# Designing a minibinder against a thioesterase superfamily protein

An arginine on a loop, offering a positive charge beside a patch of hydrophobic strand residues, marks this site on the target, a thioesterase superfamily protein. The binder is an 89-residue miniprotein that meets the site with two helices.

Target sequence: MSNIDNIEQFKNKIISGDLFPKHLGIEFLEIKPGYASVSLEIKEHMVNFHGITHGGIVLTLADTALGIASNSYGRPAVALNFSMNFIKKTVPGQTITATAEEINRTYRTALYRVTVRDESGEQIAVVDGLVYVKDKK

Starting binder: MKEKKPLTPEEEKEAFDEAMRDGRNLANLQNIKLKRDGRKFSPEDVEQLERSFKLILEYEGGGFTEEIKEKAMAVFREYLKEYVKKRNQ

Predicted complex (target, then binder):
Amino acid sequence: MSNIDNIEQFKNKIISGDLFPKHLGIEFLEIKPGYASVSLEIKEHMVNFHGITHGGIVLTLADTALGIASNSYGRPAVALNFSMNFIKKTVPGQTITATAEEINRTYRTALYRVTVRDESGEQIAVVDGLVYVKDKK
Amino acid sequence: MKEKKPLTPEEEKEAFDEAMRDGRNLANLQNIKLKRDGRKFSPEDVEQLERSFKLILEYEGGGFTEEIKEKAMAVFREYLKEYVKKRNQ
Repeated sequence: MSNIDNIEQFKNKIISGDLFPKHLGIEFLEIKPGYASVSLEIKEHMVNFHGITHGGIVLTLADTALGIASNSYGRPAVALNFSMNFIKKTVPGQTITATAEEINRTYRTALYRVTVRDESGEQIAVVDGLVYVKDKK
Repeated sequence: MKEKKPLTPEEEKEAFDEAMRDGRNLANLQNIKLKRDGRKFSPEDVEQLERSFKLILEYEGGGFTEEIKEKAMAVFREYLKEYVKKRNQ
């Protein structure tokens, strides 16, 4: 079975079973083993009381990327920690992209980095996360 | 879905050894992160590793008594002291 077929099956499972990112307007750009890229156009209702993008929106985008990347091998994975640093504010009309990359993996643990960037490629936020990989049962 | 029977002594030893390997692997992964960031271990890094290992024990410890979980935490804490000392040199 080719890597393309495995990835498409995984994409279909996410789309059919995970409606929250879709409801928010999160788009799945690229999904590979240990890697995911997702994007979101920031809407007017996604701002905090200062008029800038709510931190929870940025966090949800990064979490979506991490969840997809870490679960892409067919074994359930859960985050042991998820630590985000906010770097640059964003506003409605901008599109932000979260990219999750596996830095290292052991048999039952892994280290991931998620970088959120704006359209110019500048960093909006960075997440480091340790992940525990469950048995497939 | 979950095992109902108590672990045999052999099964308990194997599970304990596997958990300790997971803990050592967590420390190694955190070290990789810190090296990429140009930083040494802080007390906060150690506390995070201890919390992460505790979560693994809760997830894997369906057959562990609370006494065994406490022993595993004590062993991991001692491991981390030496690990961090060596890495921060």

Every structure and every shift in binding described here is computed, and none has been measured.

At the start, binder Glu18, Asp22 and Glu60 form salt bridges with that arginine, target Arg108. Binder Leu26 and Leu29 in helix 1, with Leu55 and Ile56 in helix 2, cover the patch formed by target Leu80, Leu111 and Leu130. Each variant is built on, and compared with, the best design so far, called the template. All changes are made in the binder.

## 1. D22V

What happens when D22V puts a branched hydrophobic side chain into helix 1?

Prediction: The variant is a far poorer predicted binder. Binder Asp22 forms a salt bridge with target Arg108, whereas the valine variant has no reliable placement on the target. Valine may suit neither this polar setting nor the helix.

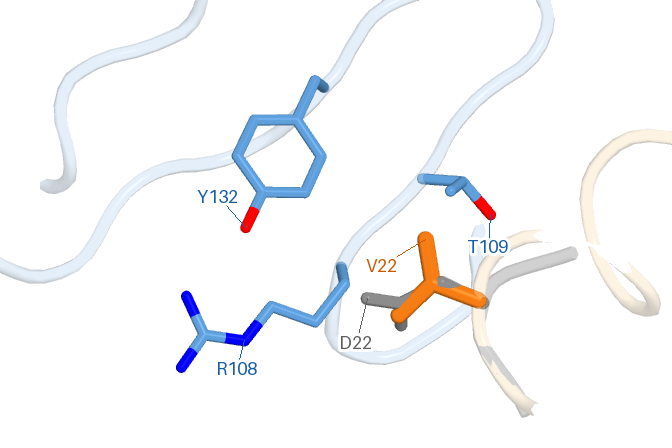
D22V near target Arg108, Thr109 and Tyr132, with the old side chain gray, the new one orange and target residues blue. In every panel, a dashed line is a polar contact in that particular model; the text goes by what most predictions agree on, which may be fewer bonds.

## 2. E18Y/Y59F

How does the binder fare with E18Y/Y59F, one change in each helix?

Prediction: Predicted binding is reduced. Binder Tyr18 only grazes target Arg108, where glutamate makes a salt bridge. Binder Phe59 keeps the tyrosine's contacts with target Tyr132 and Lys134 and adds Val78. The lost charge pair is the likelier cause, though the changes are not separated.

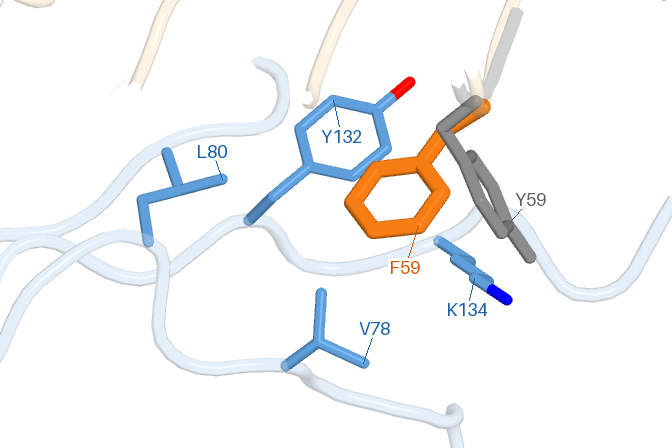
Y59F with target Val78, Leu80, Tyr132 and Lys134.

## 3. N25Y

What does an aromatic ring do in the middle of helix 1, in N25Y?

Prediction: It greatly reduces predicted binding. Binder Asn25 rests against target Thr106, while the variant settles into no dependable pose. The ring may be too bulky beside this target loop.

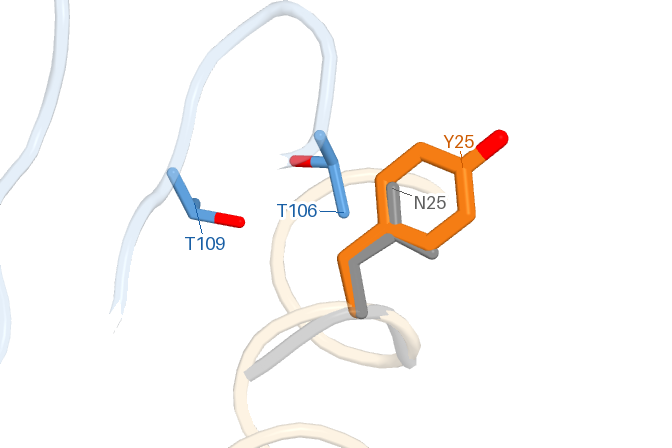
N25Y beside target Thr106 and Thr109.

## 4. L7Y/D37A

What follows from L7Y/D37A, which alters a loop and removes an acid from helix 1?

Prediction: Predicted binding is essentially unchanged, and the template stays. Binder position 7 makes no lasting target contact with either side chain. Binder Ala37 gives up the aspartate's salt bridge to target Arg113, and binder Lys33 loses its bridge to target Asp128. These pairs seem dispensable, perhaps because removing the aspartate also relieves repulsion from target Asp128.

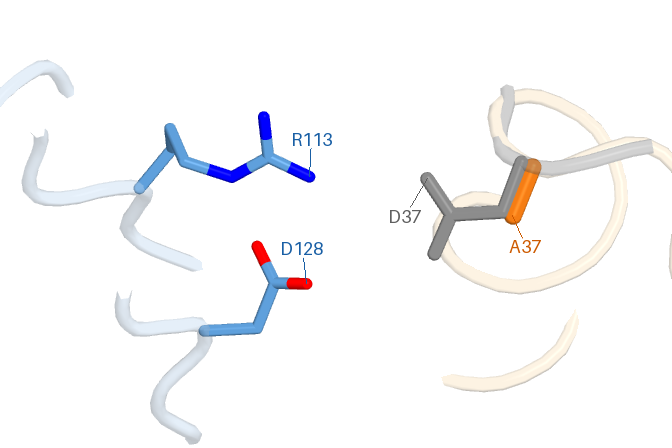
D37A with target Arg113 and Asp128.

## 5. R36I/I56L

How does R36I/I56L compare, with one charge removed and one hydrophobic side chain reshaped?

Prediction: It is a much poorer predicted binder. In the template, binder Arg36 lies against target Ile103, close to the like charge of Arg113, and binder Ile56 touches target Leu80 and Tyr132. The variant's position is uncertain, so neither change can be singled out.

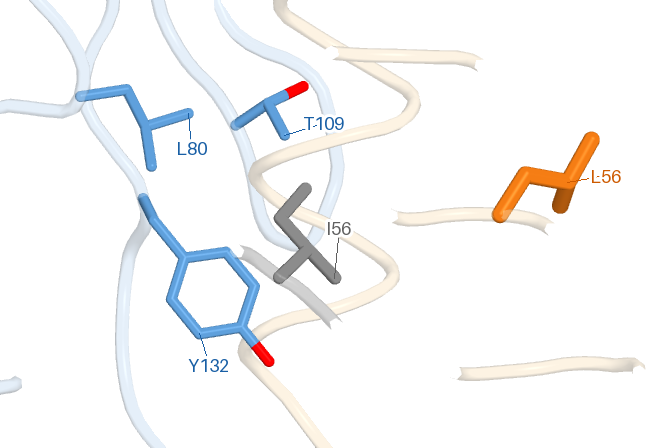
I56L laid onto the template's pose, with target Leu80, Thr109 and Tyr132.

## 6. D22E/L55I

What comes of D22E/L55I, which keeps each side chain's chemistry but alters its shape?

Prediction: Predicted binding is sharply reduced. Binder Asp22 pairs with target Arg108 and binder Leu55 meets target Leu80, but no trustworthy complex emerges with their replacements. The longer acid, the shifted branch or both may disturb the fit.

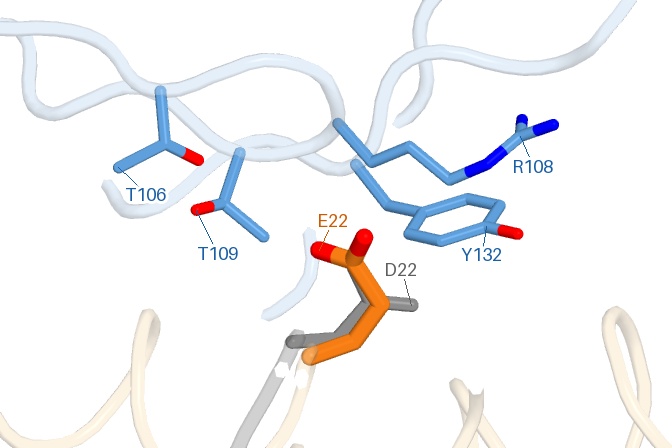
D22E among target Thr106, Arg108, Thr109 and Tyr132.

## 7. S52A

What is the effect of removing one hydroxyl from helix 2 with S52A?

Prediction: The result is a far poorer predicted binder. Binder Ala52 touches target Leu80, as serine does. Elsewhere, binder Lys33 loses its salt bridge to target Asp128, and binder Gln48 and Tyr59 part from target Asn81 and Lys134, respectively. This suggests a shifted pose, though the contacts do not explain so large a drop.

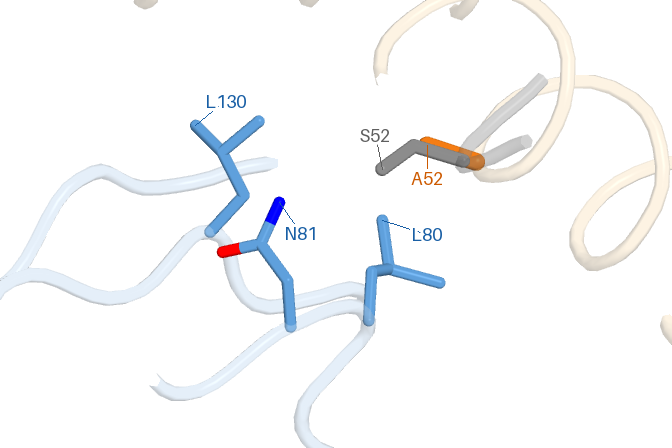
S52A with target Leu80, Asn81 and Leu130.

## 8. Y59K

What if Y59K trades a ring in helix 2 for a positive charge?

Prediction: Predicted binding is greatly reduced. Binder Tyr59 lies against target Tyr132 and Lys134, and the lysine variant cannot be placed with confidence. It plausibly loses ring packing and is repelled by target Lys134.

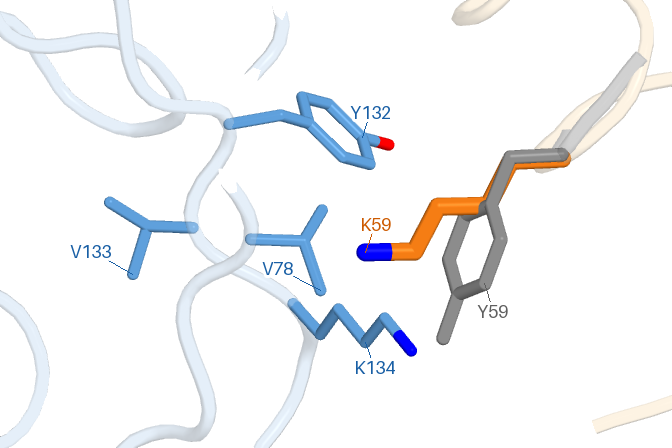
Y59K laid onto the template's pose, with target Val78, Tyr132 and Lys134.

## 9. D37E

How does the interface respond when D37E lengthens an acid by one carbon?

Prediction: This is a much poorer predicted binder. Binder Asp37 bridges to target Arg113 near target Asp128, while glutamate yields no reliable pose. Since alanine is tolerated in variant 4, the trouble may be a negative charge reaching too close to target Asp128.

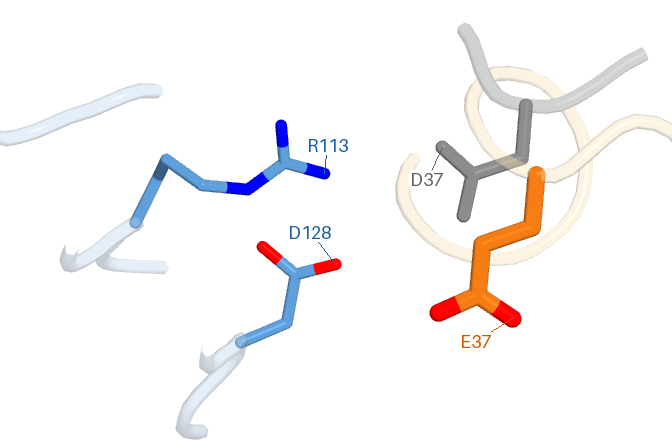
D37E beside target Arg113 and Asp128.

## 10. E18I/N25Q

Where does E18I/N25Q, a pair of changes in helix 1, leave the design?

Prediction: It becomes a poorer predicted binder. Binder Gln25 adds a hydrogen bond to target Thr106, but binder Ile18 hardly reaches target Arg108. That arginine loses its salt bridges to binder positions 18 and 22 and gains binder Arg21 as a like-charged neighbor. These costs probably outweigh the new bond.

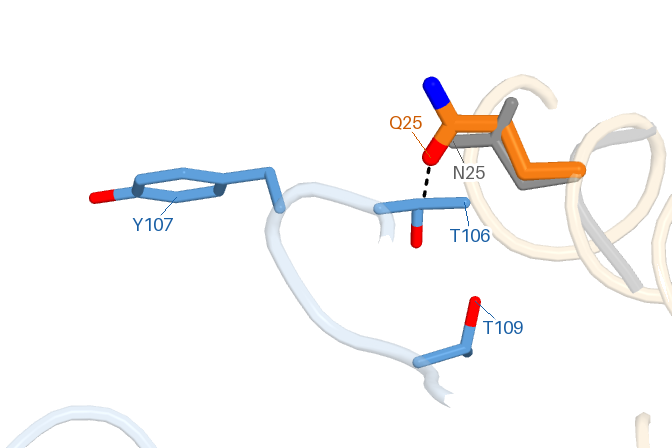
N25Q with target Thr106, Tyr107 and Thr109.

## 11. E18D

What happens when E18D keeps the charge on a shorter side chain?

Prediction: Predicted binding is reduced. Binder Asp18 only brushes target Arg108, and the glutamate's salt bridge is gone. Taken with the tyrosine and isoleucine variants, this suggests that the position needs reach as well as charge.

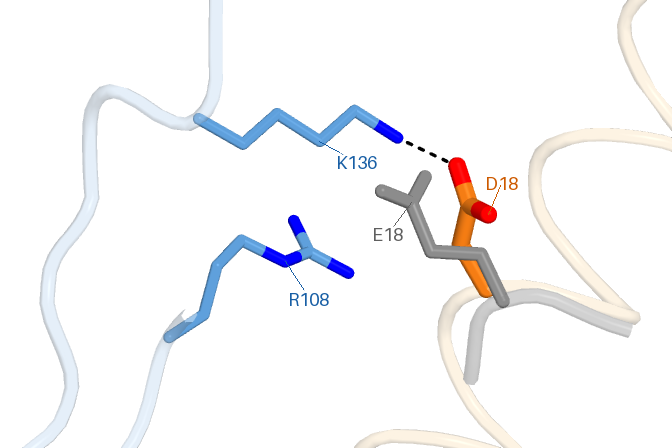
E18D with target Arg108 and Lys136.

## 12. L26I/S52A

What does L26I/S52A do, pairing a leucine isomer with the alanine seen earlier?

Prediction: It strongly reduces predicted binding. Binder Leu26 sits against target Leu80, Thr109 and Leu130, and binder Ser52 also meets target Leu80. The variant has no well-defined pose. S52A alone is very damaging, so the effect of L26I remains unknown.

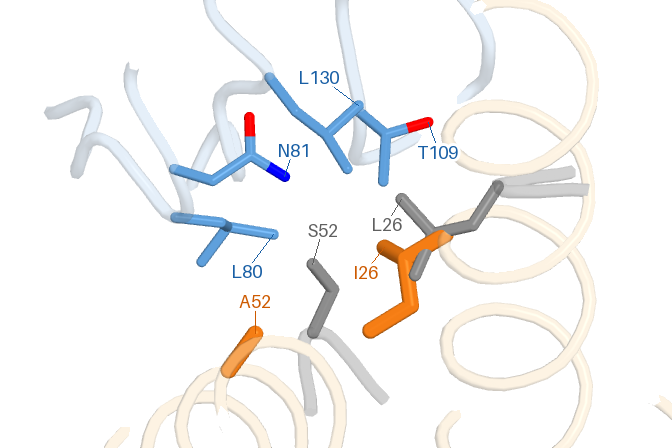
L26I/S52A with target Leu80, Asn81, Thr109 and Leu130.

## 13. L29S/Q48L

How does L29S/Q48L fare, taking a leucine from helix 1 and adding one to helix 2?

Prediction: The variant is a far poorer predicted binder. Binder Leu29 nestles among target Asn104, Thr106, Thr109, Ala110, Leu111 and Leu130, while binder Gln48 touches target Asn81. No convincing complex results from the changes. Serine probably leaves the leucine's hollow unfilled, although Q48L may contribute.

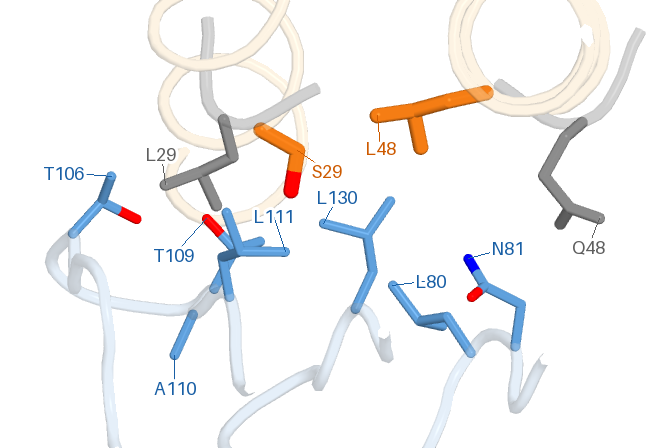
L29S/Q48L laid onto the template's pose, with target residues including Asn81, Thr109, Leu111 and Leu130.

## 14. N25D/Q48N

What results when N25D/Q48N turns one amide into an acid and shortens another?

Prediction: Predicted binding is improved, and this variant becomes the template. Binder Asp25 keeps the contact with target Thr106 and adds a hydrogen bond to it, and binder Arg21 now meets target Tyr107. Binder Asn48 has no stable target contact, binder Asp22 loses its salt bridge to target Arg108, and binder Tyr59 leaves target Lys134. A compact carboxylate is a good hydrogen-bond acceptor and may explain the gain, but neither change is tested alone.

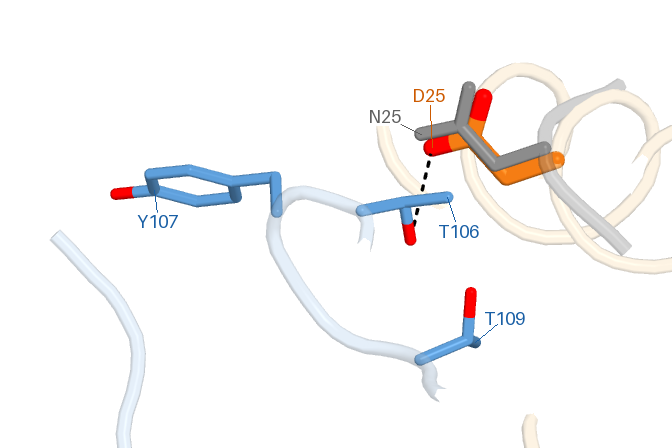
N25D beside target Thr106, Tyr107 and Thr109.

## 15. L29K/Y59D

What do two new charges, L29K/Y59D, do to this template?

Prediction: They make it a poorer predicted binder. Binder Lys29 hydrogen-bonds to target Asn104, Thr106 and Thr109 but lacks the leucine's contact with Leu111. Binder Asp59 gains a salt bridge to target Lys134 but lacks the contact tyrosine now makes with target Val78. Binder Leu26 and Arg21 also part from target Leu80 and Tyr107, respectively. The added polar contacts apparently fail to repay the lost packing.

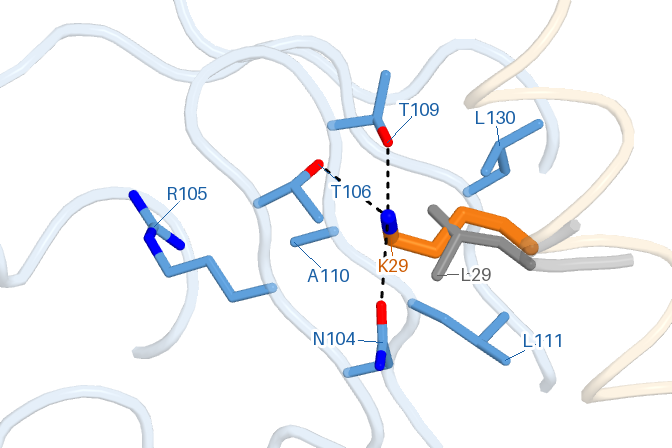
L29K among target residues including Asn104, Thr106, Thr109 and Leu111.

## 16. Q30W

What happens when Q30W places a large aromatic side chain in helix 1?

Prediction: The variant is a better predicted binder and becomes the template. Binder Gln30 scarcely reaches target Leu130, whereas tryptophan lies across target Leu111, Asp128 and Leu130. Covering more of the hydrophobic strand surface likely accounts for the gain, even though binder Lys33 now sits near the like charge of target Arg113.

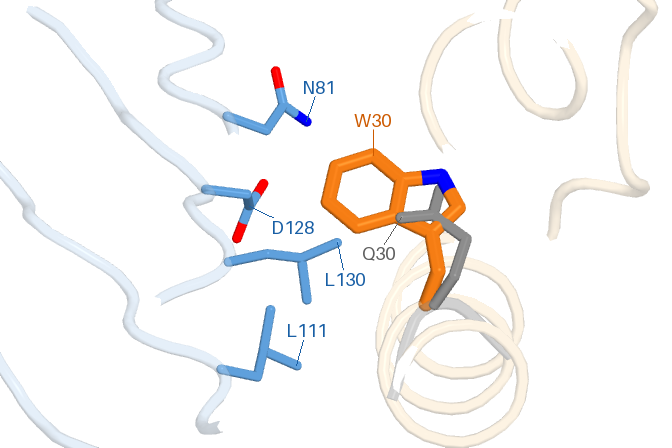
Q30W with target Asn81, Leu111, Asp128 and Leu130.

## What the target wants from a binder

The best design carries N25D/Q30W/Q48N. It is a far better predicted binder than the start, with a confidently modelled interface.

Final binder: MKEKKPLTPEEEKEAFDEAMRDGRDLANLWNIKLKRDGRKFSPEDVENLERSFKLILEYEGGGFTEEIKEKAMAVFREYLKEYVKKRNQ

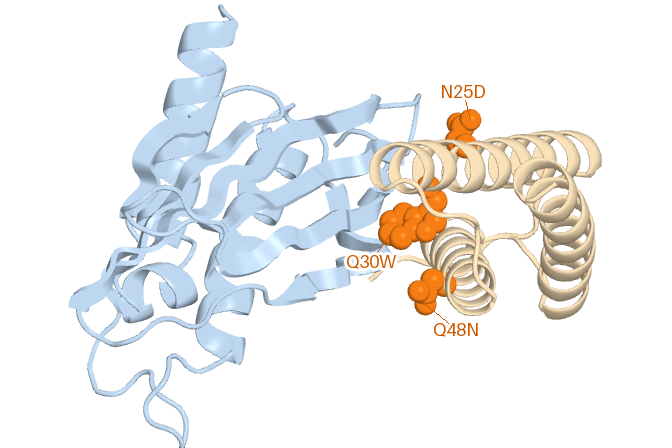
The final complex, with the target pale blue, the binder pale orange and the side chains changed by N25D/Q30W/Q48N as orange spheres.

The predictions favor hydrophobic cover for target Leu80, Leu111, Leu130 and Tyr132, supplied by binder Leu26, Leu29, Leu55 and Ile56, tryptophan at 30 and an aromatic ring at 59. Binder position 52 does much better with serine than alanine.

At the target loop, they favor binder Asp25 hydrogen-bonding to target Thr106, a change tested only alongside Q48N, and binder Asp22 and Glu60 beside target Arg108. Binder Glu18 is also best retained on the evidence of the starting template, although only Glu60 keeps a salt bridge to that arginine in the final complex.

They disfavor valine at binder position 22, a bulky ring at 25, glutamate at 37 and lysine at 59, and probably polar side chains at 29. Even changes that preserve a side chain's chemistry can reduce predicted binding, so length and shape deserve as much attention as charge.